# Minibinder mutations against a Silicimonas algicola acyltransferase

The target is an acyltransferase from Silicimonas algicola.

Target sequence: MLRSYGAKIGRSVQTYGHFFRGVPHGLELGDGVRIMKGALLSVDNIASSLTIGRDCYINRNTTIDCHVGIHVGERVAIGPNVYIGDFDHGPMAGSGRSMYGRKGEVIIEEDVWIGANATILRGVTIGVGATVGAGSVVTKNVDAGDMVAGNPARRIHDS

Starting binder: MSKEVAIKGMLEIAQDFFGDEITDEEAAAKLARKFTRKSLKELAKAQGYSDEEAEEIVKEVFK

Folding the sequences together gives this model.
């Protein structure tokens, strides 16, 4: 169904009910991607691009909310109740600007593990093989192989 | 009894990444491939396990 509306869906993709909202043309799922019950992938507009590489695991109730670009590499494990968004609400005060604020591409490289209830904010790159501990709020890039945890996330172990 | 605690802790850590469907064998294998003994202990401690509990979890994963 999604393929007929322009989405690129690989082989052996496993889903458990409705998982997608928005513009199918911007969606690409690699082979063997698993999307568990309650997860929601959203591609907001025609210019948005959400790519998820082969053998990724998107757990229960996780939301990936793409307004610009969110690119997930291969073999990424994303735990339950995670939020990944490539926009922020912007500062309320100061500029007189919209509350719907700045945007920034999110890149999650291969073999990354993201723990339950984590939040990944706009403009973040999480390097190859990094680990994000459960409950973390990631506001800055994470170097390859690093482990981070907390709100805001801080390095807890160097590779 | 100590082994039961270690298995439970191992599963809870793995479930943070893979959810409820992961089995004991899968959890041990995935954690052992991803982490060293040192990095797994630090992760367990960061997630609230005591030093002693973290050591037991590491032993179960890398036995």
């Amino acid at each position: 169904m999604l393929r007929s509306y322009g989405a690129k869906i690989g082989r052996s993709v496993q889903t458990y009910g409705h998982f997608f909202r928005g513009v199918p043309h911007g969606l690409e799922l690699g082979d063997g991607v698993r999307i568990m019950k309650g997860a929601l992938l959203s591609v907001d507009n025609i210019a948005s691009s959400l790519t998820i590489g082969r053998d990724c695991y998107i757990n229960r109730n996780t939301t990936i909310d793409c307004h610009v670009g969110i690119h997930v590499g291969e073999r990424v494990a994303i735990g339950p109740n995670v939020y990944i968004g490539d926009f922020d609400h912007g500062p309320m005060a100061g500029s007189g600007r919209s509350m719907y604020g700045r945007k920034g591409e999110v890149i999650i490289e291969e073999d990354v593990w993201i723990g339950a209830n984590a939040t990944i904010l706009r403009g973040v790159t999480i390097g190859v093989g990094a680990t994000v501990g459960a409950g973390s709020v990631v506001t800055k890039n994470v170097d390859a192989g690093d482990m981070v945890a907390g709100n805001p996330a801080r390095r807890i172990h160097d590779s | 009894m100590s082994k039961e605690v270690a298995i439970k802790g191992m599963l809870e850590i793995a479930q943070d990444f893979f959810g409820d469907e992961i089995t004991d064998e899968e959890a041990a294998a995935k954690l052992a491939r991803k982490f060293t003994r040192k990095s797994l202990k630090e992760l367990a401690k960061a997630q609230g396990y005591s030093d002693e509990e973290a050591e037991e979890i590491v032993k179960e994963v890398f036995k």

All structures and binding effects described here are computed estimates that only experiment could confirm.

## K34->G

In the binder's second helix, K34 hydrogen bonds to the backbone of target residues D111, G129 and A130 and lies against the target's W113. Replacing it with glycine is predicted to be strongly deleterious, and the variant has no reliable placement on the target. Lysine probably does two jobs here, its amino group serving backbone carbonyls while its aliphatic stem covers the indole. Glycine can do neither, and it also tends to destabilize helices.

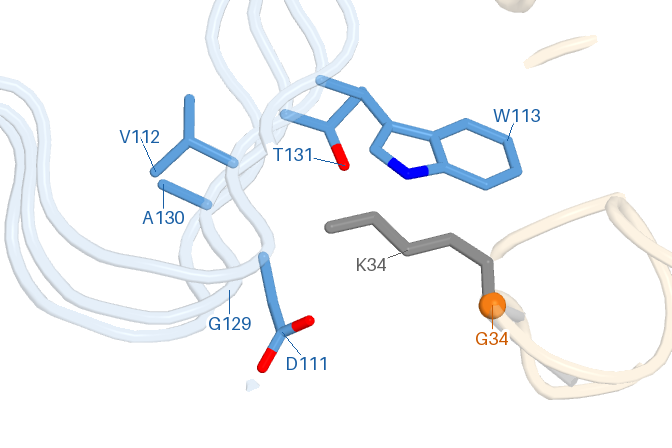
K34->G overlaid on the earlier pose near target D111, W113, G129 and A130, with the old side chain gray, the new residue orange and the target blue. Each close-up shows one of several predicted models, with close polar atoms joined by dashes; the text follows the consensus of the predictions, so the two can differ.

## F18->M/K34->Y/S39->D

Along with K34, this variant changes F18, which sits in the first helix against target Y57, A77 and W113, and S39, which meets target M147 from the third helix. It is a far poorer predicted binder than the starting design, with no dependable pose. Any of the three could be responsible: methionine lacks the flat ring, tyrosine lacks the amino group, and aspartate puts a charge beside a nonpolar side chain.

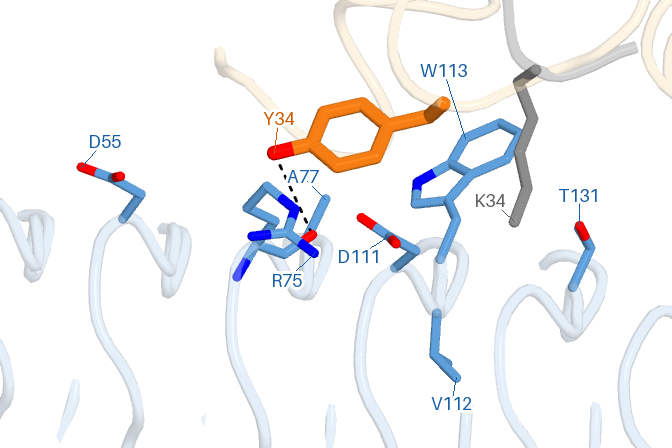
K34->Y with target residues including D111, V112, W113 and T131.

## L43->I

The binder's L43, in the third helix, rests against target M147. Its isomer isoleucine is predicted to be highly deleterious, leaving the binding mode uncertain. Since the two are similarly hydrophobic, shape is the likelier issue. Isoleucine branches next to the backbone, which may suit both the helix and this contact less well.

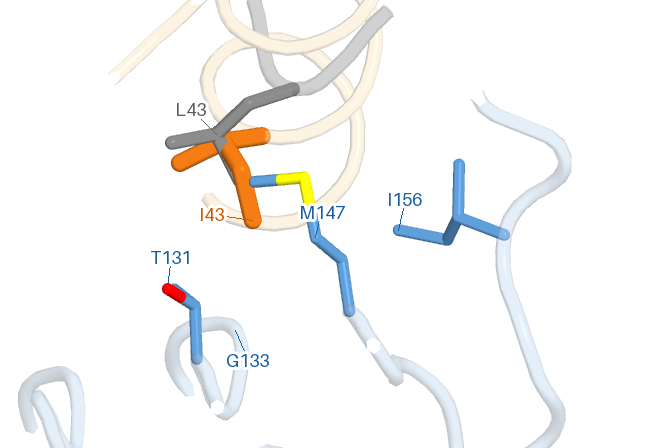
L43->I beside target T131, G133, M147 and I156.

## F18->L/E21->G/E42->Q

F18 contacts target Y57, A77 and W113. The binder's two glutamates are more peripheral, with loop residue E21 grazing target M36, Y57 and R60, and E42 brushing H157 from the third helix. Together the mutations give a much poorer predicted binder that does not dock convincingly. I would suspect the loss of the ring first, although this variant cannot separate it from the other changes.

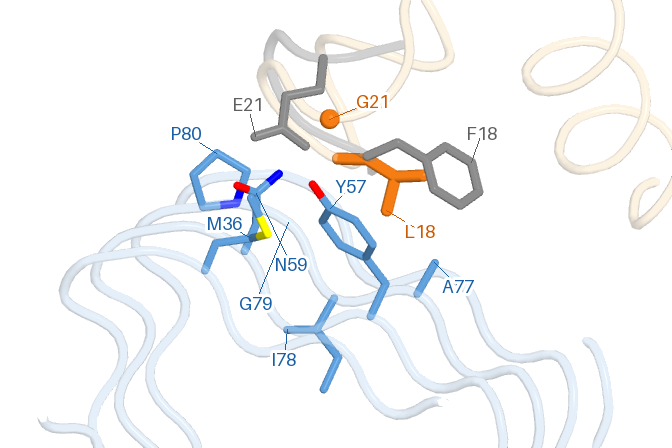
F18->L and E21->G near target M36, Y57, N59 and A77.

## F17->N

At the end of the binder's first helix, F17 lies across target W113, I114, G115 and T131, and its backbone hydrogen bonds to N59. Asparagine here is predicted to be severely deleterious, and no well-defined complex emerges. The backbone bond remains chemically possible, so the likely loss is the broad nonpolar surface, which a small amide cannot supply.

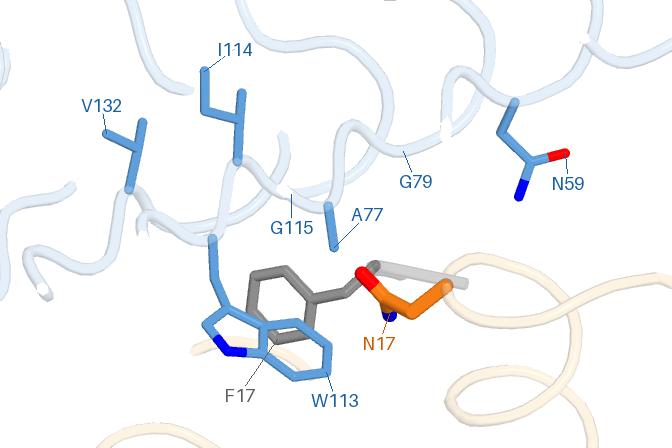
F17->N among target N59, W113, I114 and G115.

## K34->R/K41->R

Both binder lysines become arginine: K34, with its bonds to the target backbone, and K41, which has no consistent target contact from the third helix. The result is a far poorer predicted binder whose position is unresolved. If position 34 is responsible, as its contacts suggest, then positive charge is not enough. A wide, planar guanidinium may not fit where a compact amino group does.

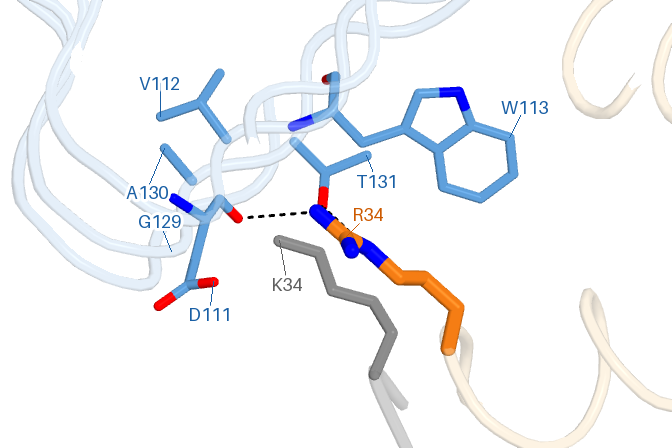
K34->R facing target D111, W113, G129 and A130.

## K34->L/E42->D

This variant puts leucine in place of K34, beside target W113, and shortens E42, which only skims target H157. The pair is predicted to be strongly deleterious, with no trustworthy pose. Leucine could in principle cover some of the indole, but it offers the backbone carbonyls no donor. Aspartate may add a cost of its own, being a weaker helix former than glutamate.

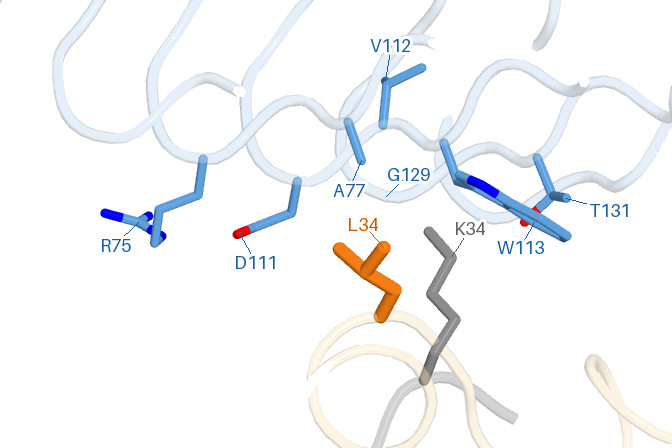
K34->L near target D111, W113, G129 and T131.

## F17->Y/K34->I

F17 and K34 both touch target W113, from the binder's first and second helices. With tyrosine and isoleucine in their places, the design is a much poorer predicted binder and finds no settled orientation. Isoleucine cannot make lysine's side-chain hydrogen bonds, which could be explanation enough. We therefore learn little about whether position 17 has room for a hydroxyl.

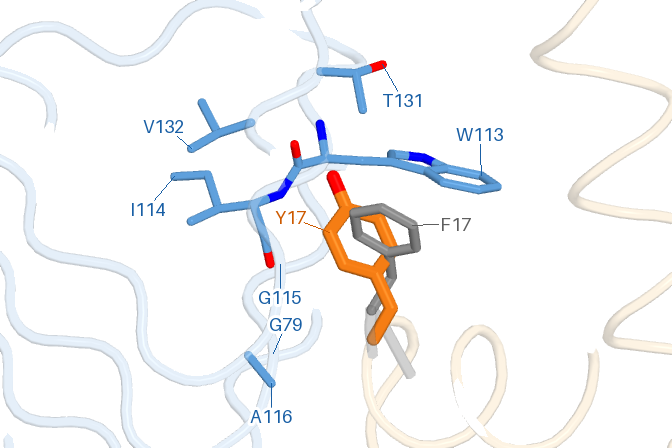
F17->Y superposed on the earlier pose, with target W113, I114, G115 and T131.

## G19->L/F35->Y

These mutations both fall in binder loops, where G19 lightly touches target N59 and F35 nestles against W113, T131 and M147. The combination is predicted to be highly deleterious, and the complex is poorly determined. Leucine may restrict a turn that needs glycine's freedom, or the tyrosine hydroxyl may be buried without a partner.

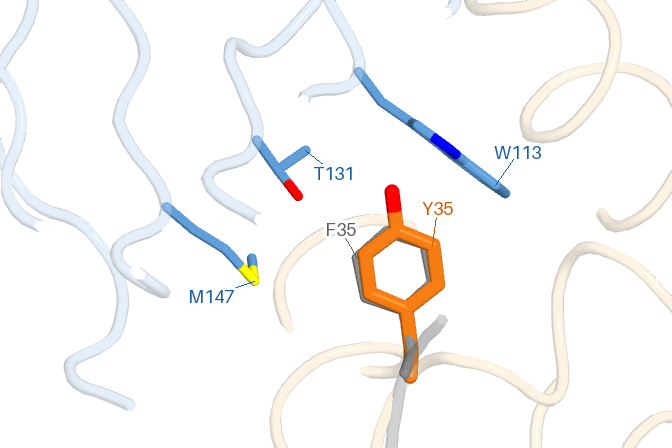
F35->Y overlaid on the earlier pose beside target W113, T131 and M147.

## F18->L

Here leucine alone replaces the ring that contacts target Y57, A77 and W113. Once more the variant is a far poorer predicted binder, lacking a credible pose. This mutation is thus sufficient to account for the earlier result with F18->L/E21->G/E42->Q. Hydrophobicity alone seems inadequate, and the target's two aromatics probably favor a larger, flatter partner.

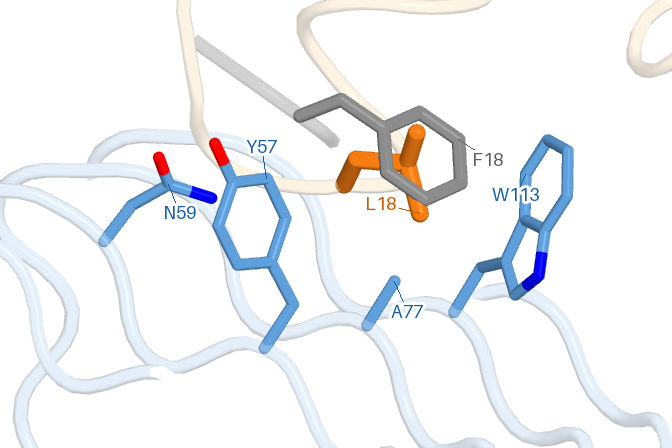
F18->L laid onto the earlier pose among target Y57, N59, A77 and W113.

## K30->I/Q47->Y

The binder's K30 leans on target W113 from the second helix, while Q47, in the third, makes glancing contact with G133 and A134. Changing both is predicted to be strongly deleterious. Yet I30 still meets W113 and Y47 still grazes A134, so the contacts do not explain so large a drop, and neither mutation can be singled out.

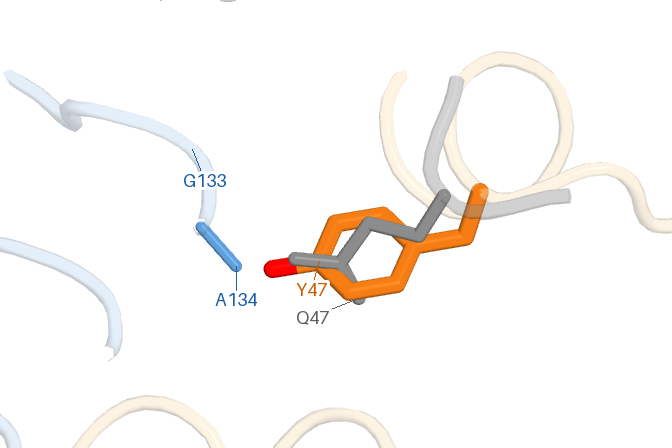
Q47->Y next to target G133 and A134.

## K30->A

This time K30, the lysine lying against target W113, is cut back to alanine. The variant is a better predicted binder than the starting design and becomes the running best. A30 keeps the W113 contact, and the binder's D20 gains a salt bridge with target R60. A methyl group apparently suffices here. Alanine also favors the helix, and removing a long, flexible side chain may let the binder seat differently, which could account for the distant salt bridge.

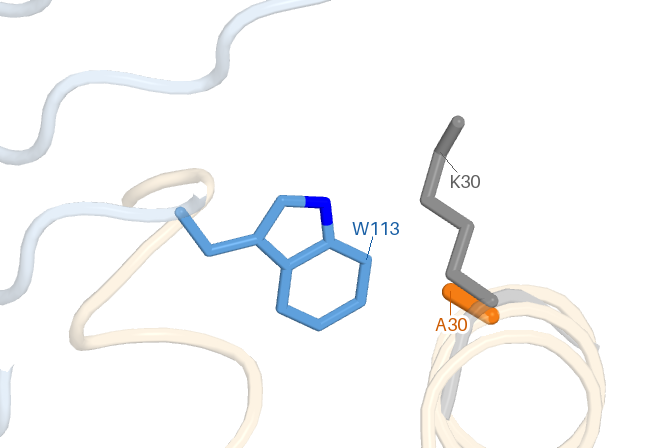
K30->A beside target W113.

## D16->A/F17->M

With A30 carried forward, two neighbors in the binder's first helix change. D16 makes a backbone-to-backbone hydrogen bond with target A116 and touches A134, and F17 covers target W113 through G115, plus T131. The pair is predicted to be severely deleterious, and no reliable pose remains. Methionine is nonpolar but may be too flexible and narrow to replace the ring, though D16->A could also contribute.

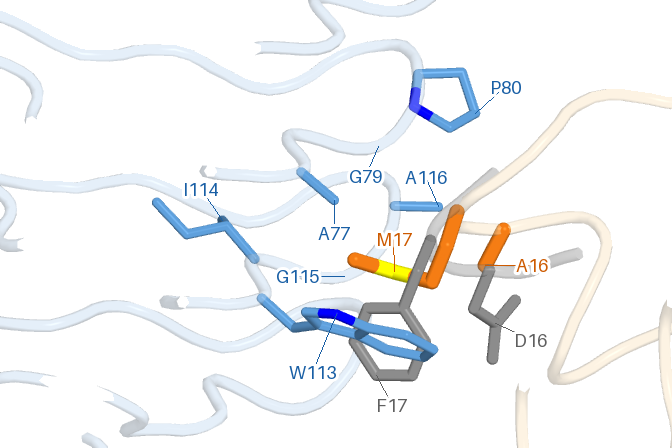
D16->A and F17->M near target W113, I114, G115 and A116.

## D16->E/G19->K/D20->F

In the running best, D16 bonds to target A116, G19 brushes N59 and R60, and D20 forms the salt bridge to R60. Mutating all three yields a much poorer predicted binder with an uncertain placement. Phenylalanine cannot keep the salt bridge, and a lysine near R60 may be repelled, so the loop plausibly loses its charge complementarity. The part played by the longer E16 is unknown.

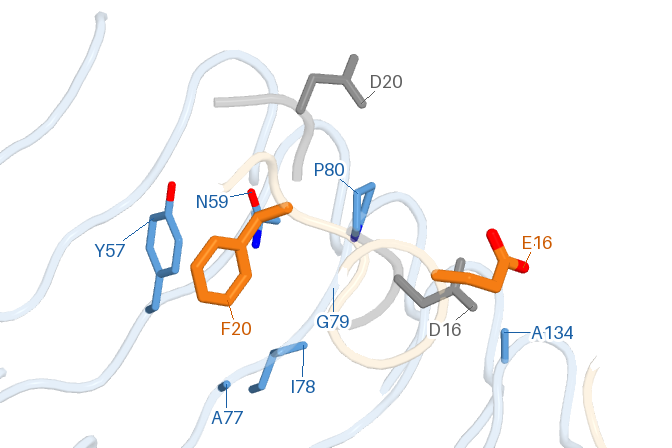
D16->E and D20->F overlaid on the earlier pose, with target Y57, N59, P80 and A134.

## K34->N/L43->I/A46->L

Besides K34, bonded to the target backbone, and L43, against target M147, this variant alters A46, which contacts target I156 from the third helix. The set is predicted to be highly deleterious, with no clear binding mode. Asparagine can donate hydrogen bonds but probably lacks the reach. L43->I was already unfavorable by itself, so we cannot judge A46->L.

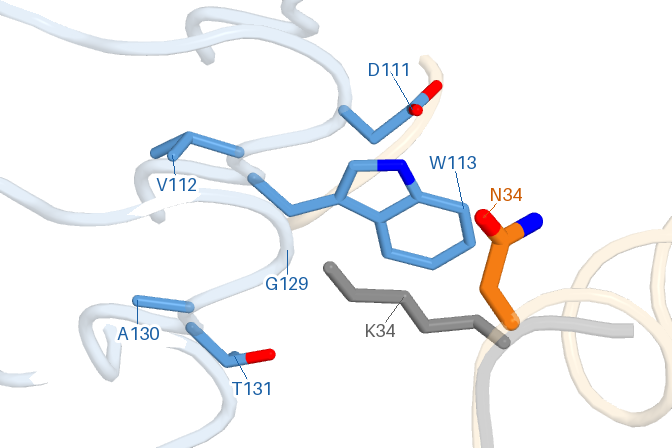
K34->N superposed on the earlier pose near target D111, W113, G129 and A130.

## L43->F

A phenylalanine now takes over from the binder's L43 next to target M147. Compared with the running best, this is a far poorer predicted binder. F43 still touches M147, and new contacts appear from binder A14 and L31 to target W113 and from binder E21 to target M36. However, D16 loses both its hydrogen bond to target A116 and its contact with A134, and F35 leaves target T131. The larger ring seems to shift the binder, at the expense of its hold at the end of the first helix.

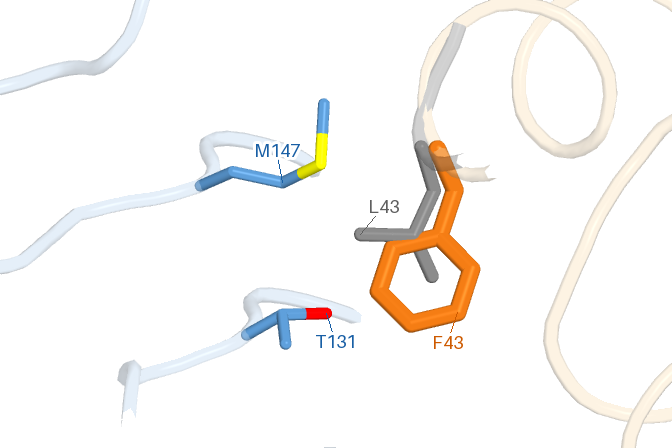
L43->F near target T131 and M147, with the old binder laid onto the new pose.

## D16->V/F18->Y/F35->L

All three of these binder residues are at the interface. D16 bonds to target A116, F18 contacts Y57, A77 and W113 and in the running best also bonds to Y57 through its backbone, and F35 meets W113, T131 and M147. Replacing them is predicted to be strongly deleterious, and the variant cannot be placed with confidence. Altering two rings around W113 may disrupt the packing, and valine may strain the helix end, but the effects cannot be separated.

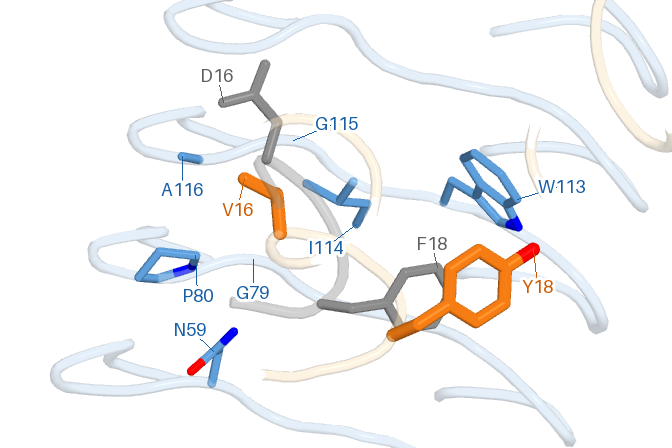
D16->V and F18->Y with target N59, W113, G115 and A116.

## K38->S/L43->F

In the running best, K38 lies against target D158 and forms a salt bridge with it from the start of the third helix, while L43 contacts target M147. Changing the two together is predicted to be beneficial, and both are carried forward.

S38 only skims target S159, but F43 now reaches T131, G133, M147 and I156. The binder's L31 gains contact with W113, and K34 adds a hydrogen bond to T131. In exchange, F35 loses T131 and E42 loses a hydrogen bond to the backbone of D158.

Since L43->F alone fared much worse on the same background, K38->S makes the difference, although it is never tested without F43. Releasing the salt bridge may free the helix to settle the ring into a broader site.

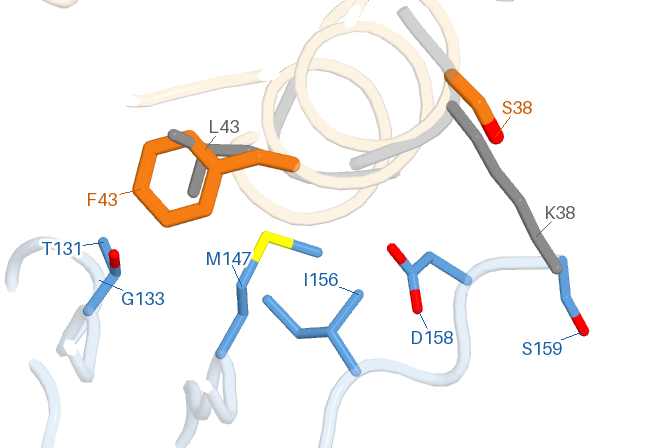
K38->S and L43->F with target T131, G133, M147, I156, D158 and S159.

## K3->S/D24->E/S39->Q

K3 and D24, in the binder's first and second helices, have no persistent target contacts, whereas S39 touches target M147. This variant is a better predicted binder and replaces the running best. S3 and E24 stay clear of the interface, Q39 keeps M147 and extends to D158, and binder F35 regains target T131. Glutamine's reach is the most visible explanation, but the other two mutations could help through the binder's own stability.

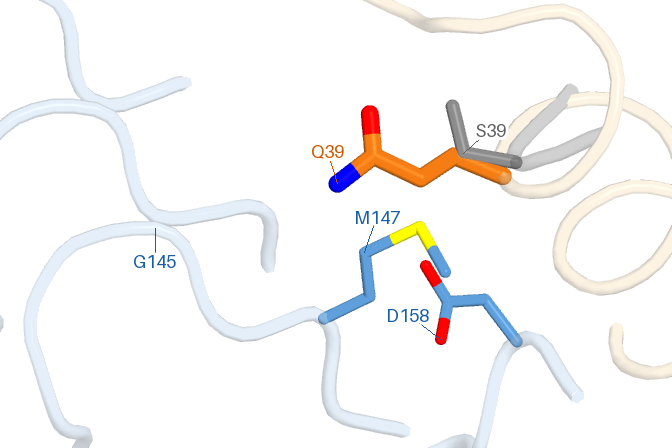
S39->Q beside target G145, M147 and D158.

## The resulting design

The best design overall carries K3->S/D24->E/K30->A/K38->S/S39->Q/L43->F. It is a far better predicted binder than the start, with a confidently modelled interface.

Final binder: MSSEVAIKGMLEIAQDFFGDEITEEEAAAALARKFTRSQLKEFAKAQGYSDEEAEEIVKEVFK

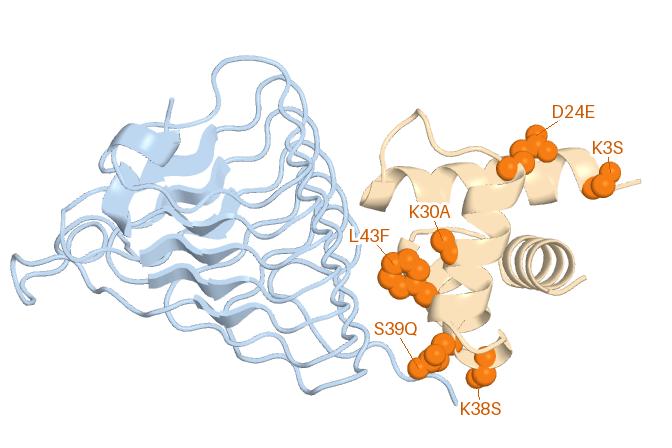
The final complex, with the target pale blue, the binder pale orange and the side chains that differ from the start as orange spheres.

## What this target wants

The predictions favor a nonpolar cluster around the target's W113, supplied by binder F17, F18, A30, L31 and F35. Keep phenylalanine at 17 and 18, where F17->N and F18->L are each predicted to be very costly, and prefer a small side chain at 30. F35 is also worth keeping, though it is only ever changed alongside other residues.

Hydrogen bonds position this cluster. Lysine at 34 reaches the backbone of target D111, G129 and A130, and every variant that replaces it is a much poorer predicted binder. The backbones of binder D16 and F18 bond to target A116 and to Y57 and N59, respectively, so preserving the shape of that helix end and the following loop looks prudent.

Along the third helix, the predictions favor Q39, F43 and A46 against the target surface formed by M147, I156 and D158, with E42 beside H157 and D158. Avoid isoleucine at 43, and introduce phenylalanine there together with serine at 38, since the same ring is predicted to be strongly deleterious while K38 remains.